Mutating a minibinder against a HAD family hydrolase

The surface this 72-residue minibinder covered on its target, a HAD family hydrolase, was mostly helical: a hydrophobic patch of tryptophan, methionine, tyrosine and leucine side chains, bordered by charged and polar residues. All structures and outcomes described here were computed, not measured.

Target sequence: MPKIISFDMDGTLVDAEFTDWVWGHGIPTLYAEKVGLSFEEAKDFVMQEYLKVGEGAIEWYDIKYWFRFFQLEESWRVVMERYTDKIKVYPDVHHILERLGGRFPLVLTSNAGREFIDIEMEATGLGRYFDRIFSATTDFGEVKKSADFYQRICEVLETRPQEIVHVGDHYEFDYLVPRSLGIRAFYLDRSRERSGDFVIPELRDLEERFPIIEDSRSQTEPACGRQGLKKSEI

Starting binder: MRKLSFMELLAEGQKLLNEIAKRGEKTPEEIEKIFSEEFQKLYAKYANFPNIKAGIVIDGEKMYPVIKMKDD

Computed backbone of the complex, before any changes:
Amino acid sequence: MPKIISFDMDGTLVDAEFTDWVWGHGIPTLYAEKVGLSFEEAKDFVMQEYLKVGEGAIEWYDIKYWFRFFQLEESWRVVMERYTDKIKVYPDVHHILERLGGRFPLVLTSNAGREFIDIEMEATGLGRYFDRIFSATTDFGEVKKSADFYQRICEVLETRPQEIVHVGDHYEFDYLVPRSLGIRAFYLDRSRERSGDFVIPELRDLEERFPIIEDSRSQTEPACGRQGLKKSEI
Amino acid sequence: MRKLSFMELLAEGQKLLNEIAKRGEKTPEEIEKIFSEEFQKLYAKYANFPNIKAGIVIDGEKMYPVIKMKDD
Repeated sequence: MPKIISFDMDGTLVDAEFTDWVWGHGIPTLYAEKVGLSFEEAKDFVMQEYLKVGEGAIEWYDIKYWFRFFQLEESWRVVMERYTDKIKVYPDVHHILERLGGRFPLVLTSNAGREFIDIEMEATGLGRYFDRIFSATTDFGEVKKSADFYQRICEVLETRPQEIVHVGDHYEFDYLVPRSLGIRAFYLDRSRERSGDFVIPELRDLEERFPIIEDSRSQTEPACGRQGLKKSEI
Repeated sequence: MRKLSFMELLAEGQKLLNEIAKRGEKTPEEIEKIFSEEFQKLYAKYANFPNIKAGIVIDGEKMYPVIKMKDD
């Protein structure tokens, strides 16, 4: 019996539109205004500076770093909040979070910087479904959801990998990696290019996979912290 | 095929350019041509993006992609 269901955020709960507007529009617009460049010239310069840092560095994910680097005078939060109307929740999200959240503690596990996660959770109201929120980059200094990241999550949650279900849209970091540790990973393939027992094209399919989620029950005795926390253990 | 974010597209472009540079290509012009052609194929594989111009810039000993969306 799983104790916890973990969800990825970007590409799983919300699409990339908000982050694309922030990184590809918001910062270049501010830089253009600051230095007197056209938008196109500013965007070219900004993209080159992103690439000089590269995705392997924590700074790639850190909006505060870039506001300091480009010496942007506006608050990063105020600027990001201008684009909250670009946050798009996938249609299947509220339904599945209500269904599963009524039965399991839910956690969020994301690469994104905490600043993006917080604004997205506040703007969508999705934060109310999650008992815990983890940022690999901000909370653990890890640029990828690596095996070490998932092991740390298990330690913090006081669970075994076999007691966690994980759902996300990145084949390597949401499926292969957690699966290698014994986590019950579902690959969310919204493009519908793959099939398999643990491949789903949309989140609603988790309801139909519910027997798979529950069928991993052997005579596993409930963990102390899991055993009806409100019931008798307290 | 998973749709790429803006930041993911930049990162994938850099990875492709680095891979091409390791093939022992002789001149920056030759590398740029191969990069532009292969980057276009990568986009088609990752879905319905319009044609993109992709080039390179050299800063010191490092090469970086220059990626332009053609709006015309």

In the starting model, the binder's first helix laid Phe6, Met7, Leu10 and Ala11 across the target patch formed by Trp23, Met47, Tyr50, Leu51 and Trp60. Two binder strands ran beside target residues Asp44 to Lys52, and the binder's N-terminal loop reached target Asp169. Each mutant was made from, and compared with, the template, meaning the best design up to that point.

1. R2P/L10F was computed to be strongly unfavorable. In the template, binder Arg2 formed a salt bridge with target Asp169, and binder Leu10 rested against target Met47, Tyr50 and Leu51. The mutant could not be placed reliably on the target. Proline cannot make the salt bridge and phenylalanine may have crowded the patch, so either could have been responsible.

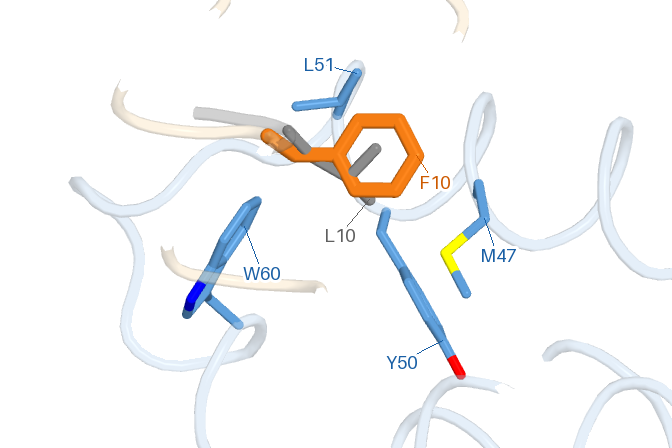
L10F beside target Met47, Tyr50, Leu51 and Trp60, with the old side chain gray, the new one orange and target residues blue. In every panel, a dashed line is a polar contact in that particular model; the text goes by what most predictions agree on, which may be fewer bonds.

2. With M7V/L10E, predicted affinity decreased sharply. Binder Met7 had lain against target Trp23, Tyr50 and Trp60, one helical turn from binder Leu10, and the mutant gave no trustworthy binding mode. Valine has less reach than methionine, and glutamate is costly to bury, so the pair probably undermined the hydrophobic center.

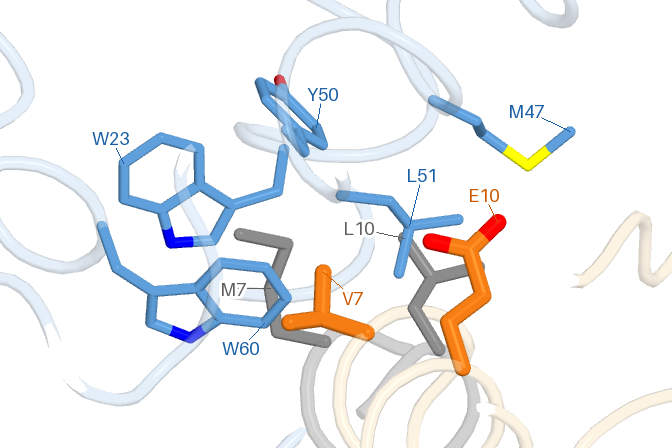
M7V and L10E, overlaid on the template's pose, with target Trp23, Met47, Tyr50, Leu51 and Trp60.

3. F6H/V66G made the modelled interaction weaker. Binder Phe6 had touched target Asp20, Trp23, Gly24, Lys43, Met47 and Tyr50. Histidine kept the backbone hydrogen bond to Asp20 and added hydrogen bonds to Asp20 and Lys43, but packed only against Asp20 and Met47. Polar bonds may have been a poor exchange for hydrophobic burial. Binder position 66 grazed target Gln48 either way, though glycine could have loosened the second strand.

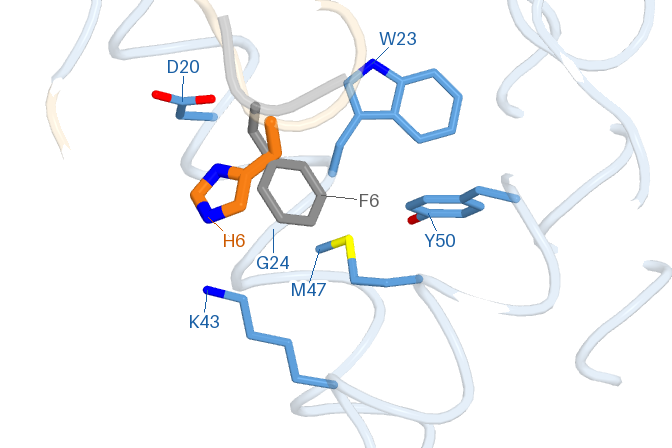
F6H among target Asp20, Trp23, Gly24, Lys43, Met47 and Tyr50.

4. L10F/K68I caused a large decrease in predicted affinity. Isoleucine removed the charge with which binder Lys68, on the second strand, had paired with target Asp44, and no dependable complex emerged. Both mutants containing L10F had now behaved this way, suggesting that the ring fitted poorly by target Met47, Tyr50 and Leu51, although neither isolated it.

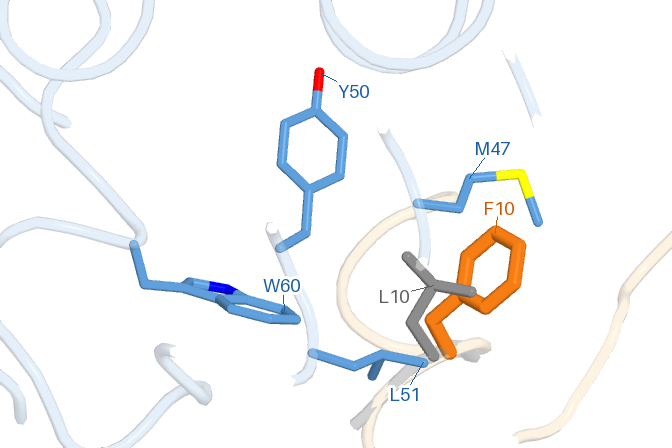
L10F against target Met47, Tyr50, Leu51 and Trp60.

5. F49Y/V57T was computed to be favorable and became the template. Binder Phe49, in a loop, had made no lasting target contact, whereas tyrosine settled against target Asp20, perhaps because its hydroxyl suited that polar rim. Position 57, on the binder's first strand, still only brushed target Gln48. Elsewhere, binder Gln14 gained contact with target Leu51, and binder Val66 with target Asp44 and Met47, while the binder's Lys68 salt bridge was among the contacts lost. Neither mutation could be credited alone.

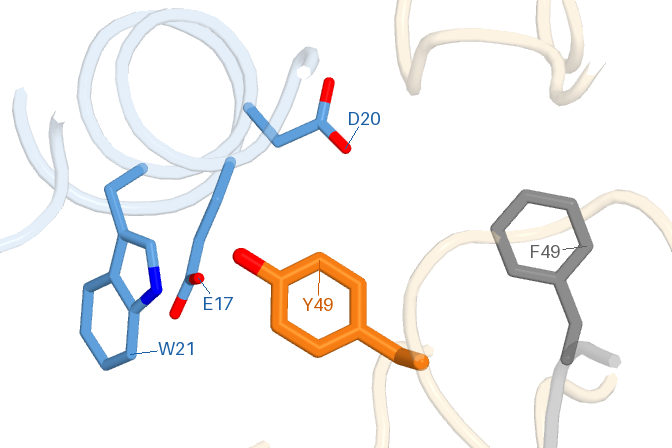
F49Y near target Glu17, Asp20 and Trp21.

6. The modelled interaction got much weaker with R2H/F6N. Binder His2 offered target Asp169 a hydrogen bond in place of a salt bridge. Binder Asn6 held on to target Asp20 but lost Trp23, Gly24, Lys43 and Met47, and the whole binder shifted. Giving up a charge pair and a hydrophobic anchor together probably explained the size of the drop.

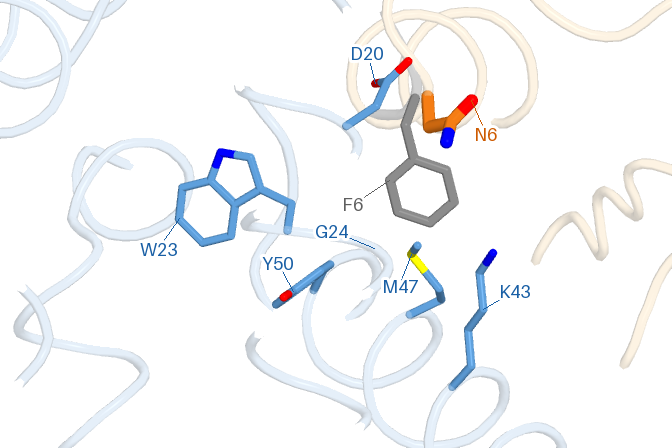
F6N with target Asp20, Trp23, Gly24, Lys43, Met47 and Tyr50.

7. Y64S left predicted affinity essentially unchanged, and the template was kept. On the binder's second strand, Tyr64 had covered target Gln48, Leu51 and Lys52, while serine scarcely reached the first two. The salt bridge from binder Asp59 to target Lys52 also went. New contacts, including a backbone hydrogen bond from binder Ile67 to target Lys43, may have compensated.

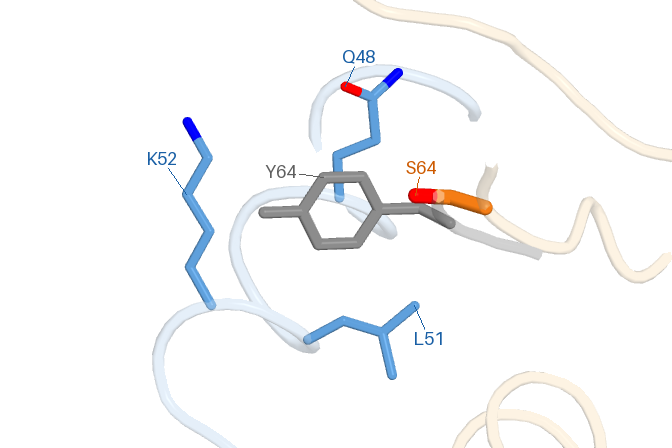
Y64S next to target Gln48, Leu51 and Lys52.

8. N48R/Y64K was computed to be highly unfavorable. Binder loop residue Asn48 traded its hydrogen bond to target Asp20 for arginine salt bridges with target Asp15 and Asp20. Binder Lys64 made only glancing contact with target Gln48, Leu51 and Lys52. Since serine had been tolerated there, lost packing alone seemed an insufficient explanation. A positive charge near target Lys52 may have hurt, but the contacts did not settle the cause.

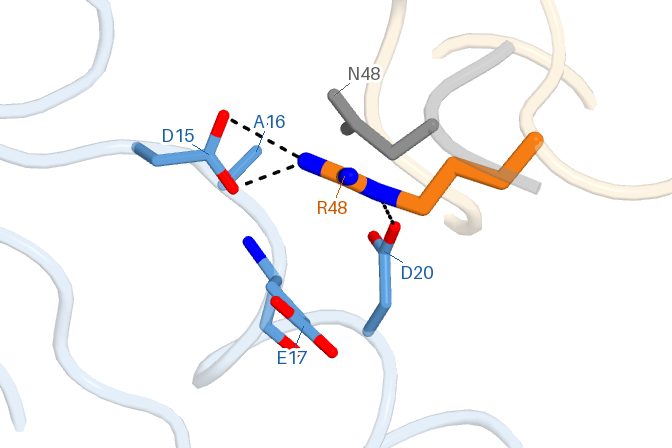
N48R near target Asp15, Ala16, Glu17 and Asp20.

9. Predicted affinity fell steeply with R2Q/L10R. The template's Arg2 had lain against target Asp169 and His170, and neutral glutamine could not preserve its salt bridge. Binder Arg10 put a charge where leucine had faced target Met47, Tyr50 and Leu51. Either change might explain why the mutant found no convincing position on the target.

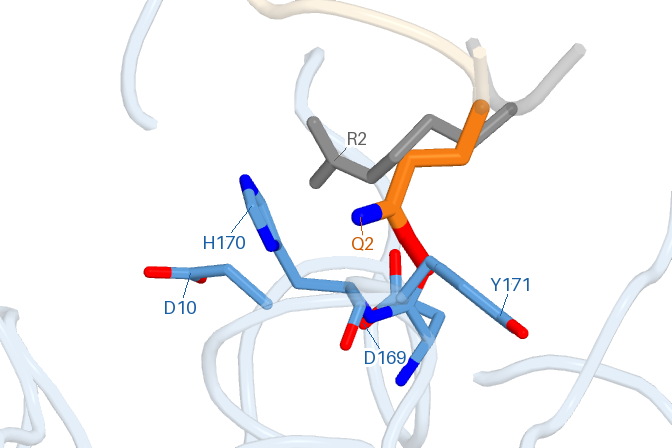
R2Q with target Asp10, Asp169, His170 and Tyr171.

10. K45P/V66T made the modelled interaction stronger, and both mutations were carried forward. Binder loop position 45 had no persistent target contact before or after, and Thr66 touched target Asp44 and Met47 just as valine had. The gains appeared nearby, where binder Thr57 hydrogen-bonded to target Gln48 and binder Lys68 met target Glu40. Proline may have stiffened the loop, or threonine may have better suited a partly polar surface.

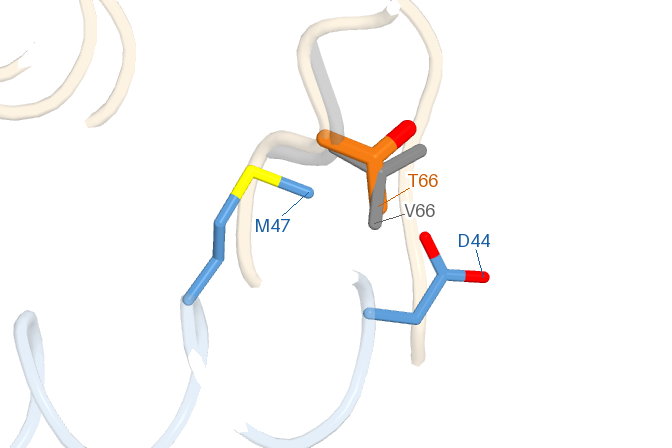
V66T beside target Asp44 and Met47.

11. With P65A, predicted affinity increased, giving a new template. Binder Pro65, in the second strand, had leaned on target Leu51, while alanine only skimmed Met47 and Leu51. Binder Asn48 also lost its hydrogen bond to target Asp20, so the contacts did not explain the gain. Proline lacks a backbone NH and often distorts strands, so alanine may have allowed a more regular one.

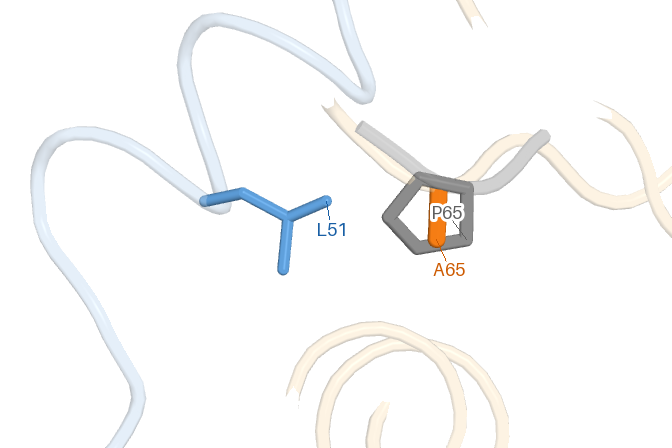
P65A beside target Leu51.

12. T66L/D72Y was computed to be about neutral and was not kept. Binder Leu66 added target Asp44 to the existing Met47 contact. At the binder's C-terminus, Asp72 had touched target Phe39 and formed a salt bridge with target Lys43, whereas tyrosine lay against target Asp20 and Trp21. The new packing may have roughly offset the lost charge pair.

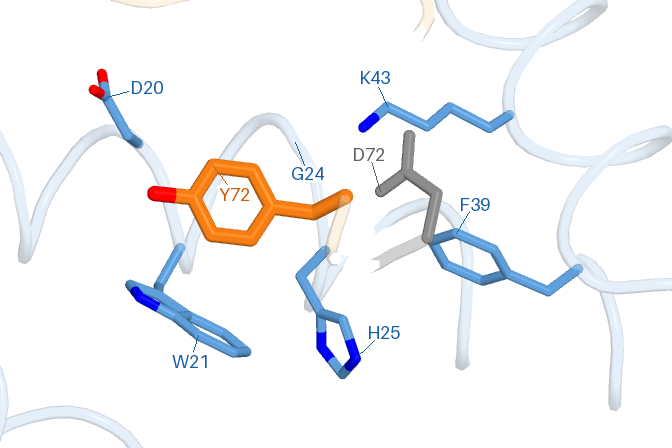
D72Y among target Asp20, Trp21, Phe39 and Lys43.

13. A11T/D72E made no real difference to the modelled interaction, so the template stood. Binder Glu72 reproduced the aspartate's contacts with target Phe39 and Lys43, salt bridge included, as expected of a conservative swap. In the first helix, binder Thr11 kept target Glu55 but lost Trp60, while binder Glu12 no longer sat close to the like-charged Glu55. These small effects may have cancelled.

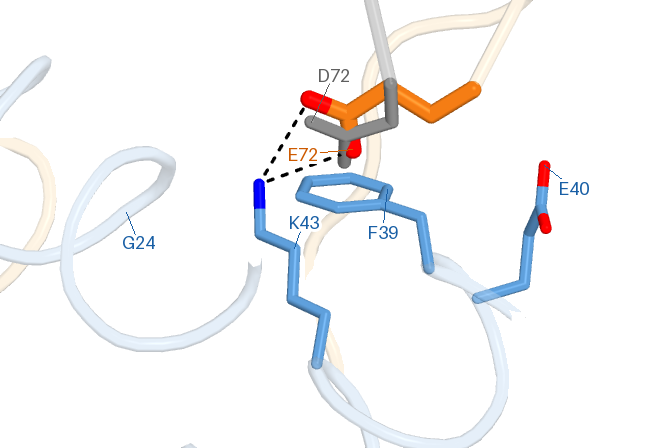
D72E near target Gly24, Phe39, Glu40 and Lys43.

14. After F6L/K68R, predicted affinity was about the same, and neither mutation was retained. Binder Leu6 kept the backbone hydrogen bond to target Asp20 and packed against just Asp20 and Met47. At binder position 68, the salt bridge moved from target Glu40 to Asp44. Leucine had the same packing partners as the earlier histidine, hinting that nonpolar character mattered more than a ring, although Arg68 may have masked a loss.

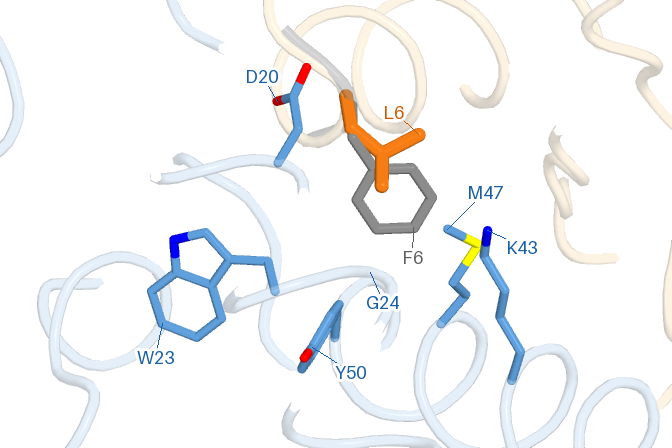
F6L with target Asp20, Trp23, Gly24, Lys43, Met47 and Tyr50.

15. F6Q/Q14Y was computed to be unfavorable. Binder Gln6 touched target Asp20 and Met47 and hydrogen-bonded to Lys43. Farther along the helix, binder Tyr14 met target Gly54 instead of Leu51. The binder shifted, and its Ala11 lost target Trp60. This again fitted a preference for a nonpolar residue at position 6, though the bulky tyrosine could have contributed.

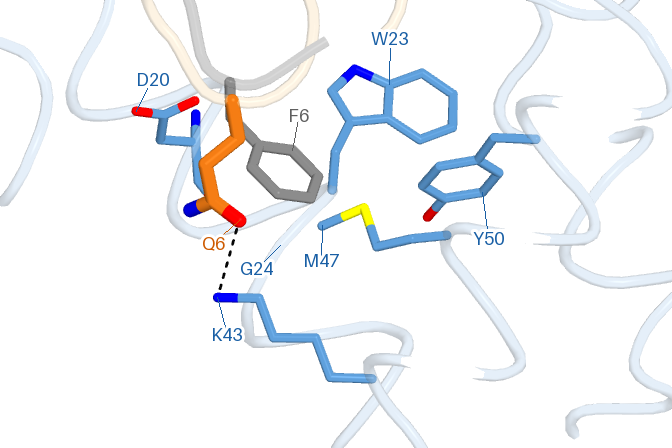
F6Q among target Asp20, Trp23, Gly24, Lys43, Met47 and Tyr50.

16. I58L/A65Y made the modelled interaction far weaker. Both binder strand positions had touched the target only lightly, and neither new side chain held a stable contact. Their neighbors suffered too: binder Thr57 lost target Asp44 and its hydrogen bond to target Gln48, and binder Asp59 came away from Gln48. The mutations may have disturbed how the strands sat against the target helix.

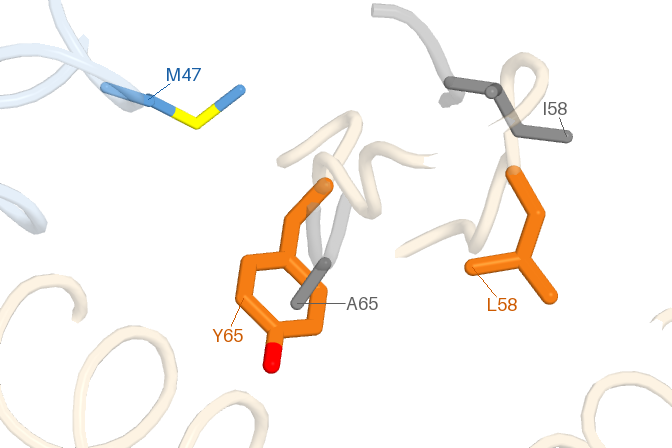
I58L and A65Y with target Met47.

The best design was mutant 11, carrying F49Y/V57T, K45P/V66T and P65A. Its predicted affinity was far higher than that of the starting binder, and its interface was modelled with confidence.

Final binder: MRKLSFMELLAEGQKLLNEIAKRGEKTPEEIEKIFSEEFQKLYAPYANYPNIKAGITIDGEKMYATIKMKDD

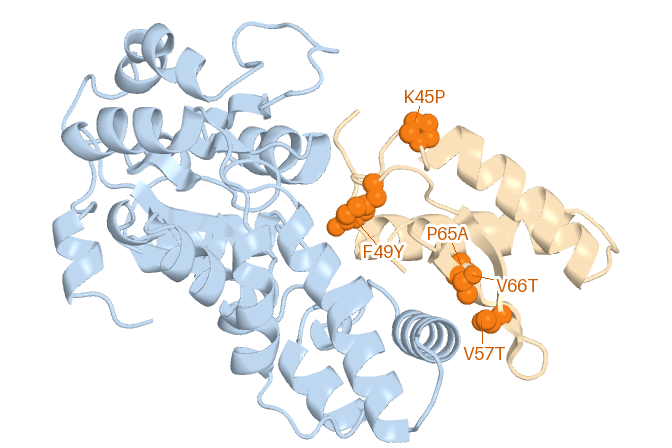
The final complex, with the target pale blue, the binder pale orange and side chains that differ from the start as orange spheres.

The predictions favored a binder that kept a nonpolar helical face, Phe6, Met7 and Leu10, on target Trp23, Met47, Tyr50, Leu51 and Trp60. Binder position 6 appeared to need a hydrophobic side chain, with leucine tolerated alongside K68R. Every mutant with a polar residue there, or a charged or aromatic one at position 10, fared worse, though each carried a second mutation.

Around that center, the best model paired binder Arg2 with target Asp169, and likewise Lys15 with Glu55, Asp59 with Lys52, Lys68 with Glu40 and Asp72 with Lys43. Arg2 looked the most prudent to keep, while binder position 72 was permissive. The predictions also favored binder Tyr49 by target Asp20, Pro45 in the loop, and threonines at 57 and 66 facing target Asp44, Met47 and Gln48, all gained in pairs. Only alanine at 65 was favorable in isolation. Binder position 64 accepted serine, but lysine there and tyrosine at 65 appeared only in strongly disfavored double mutants and would be sensible to avoid.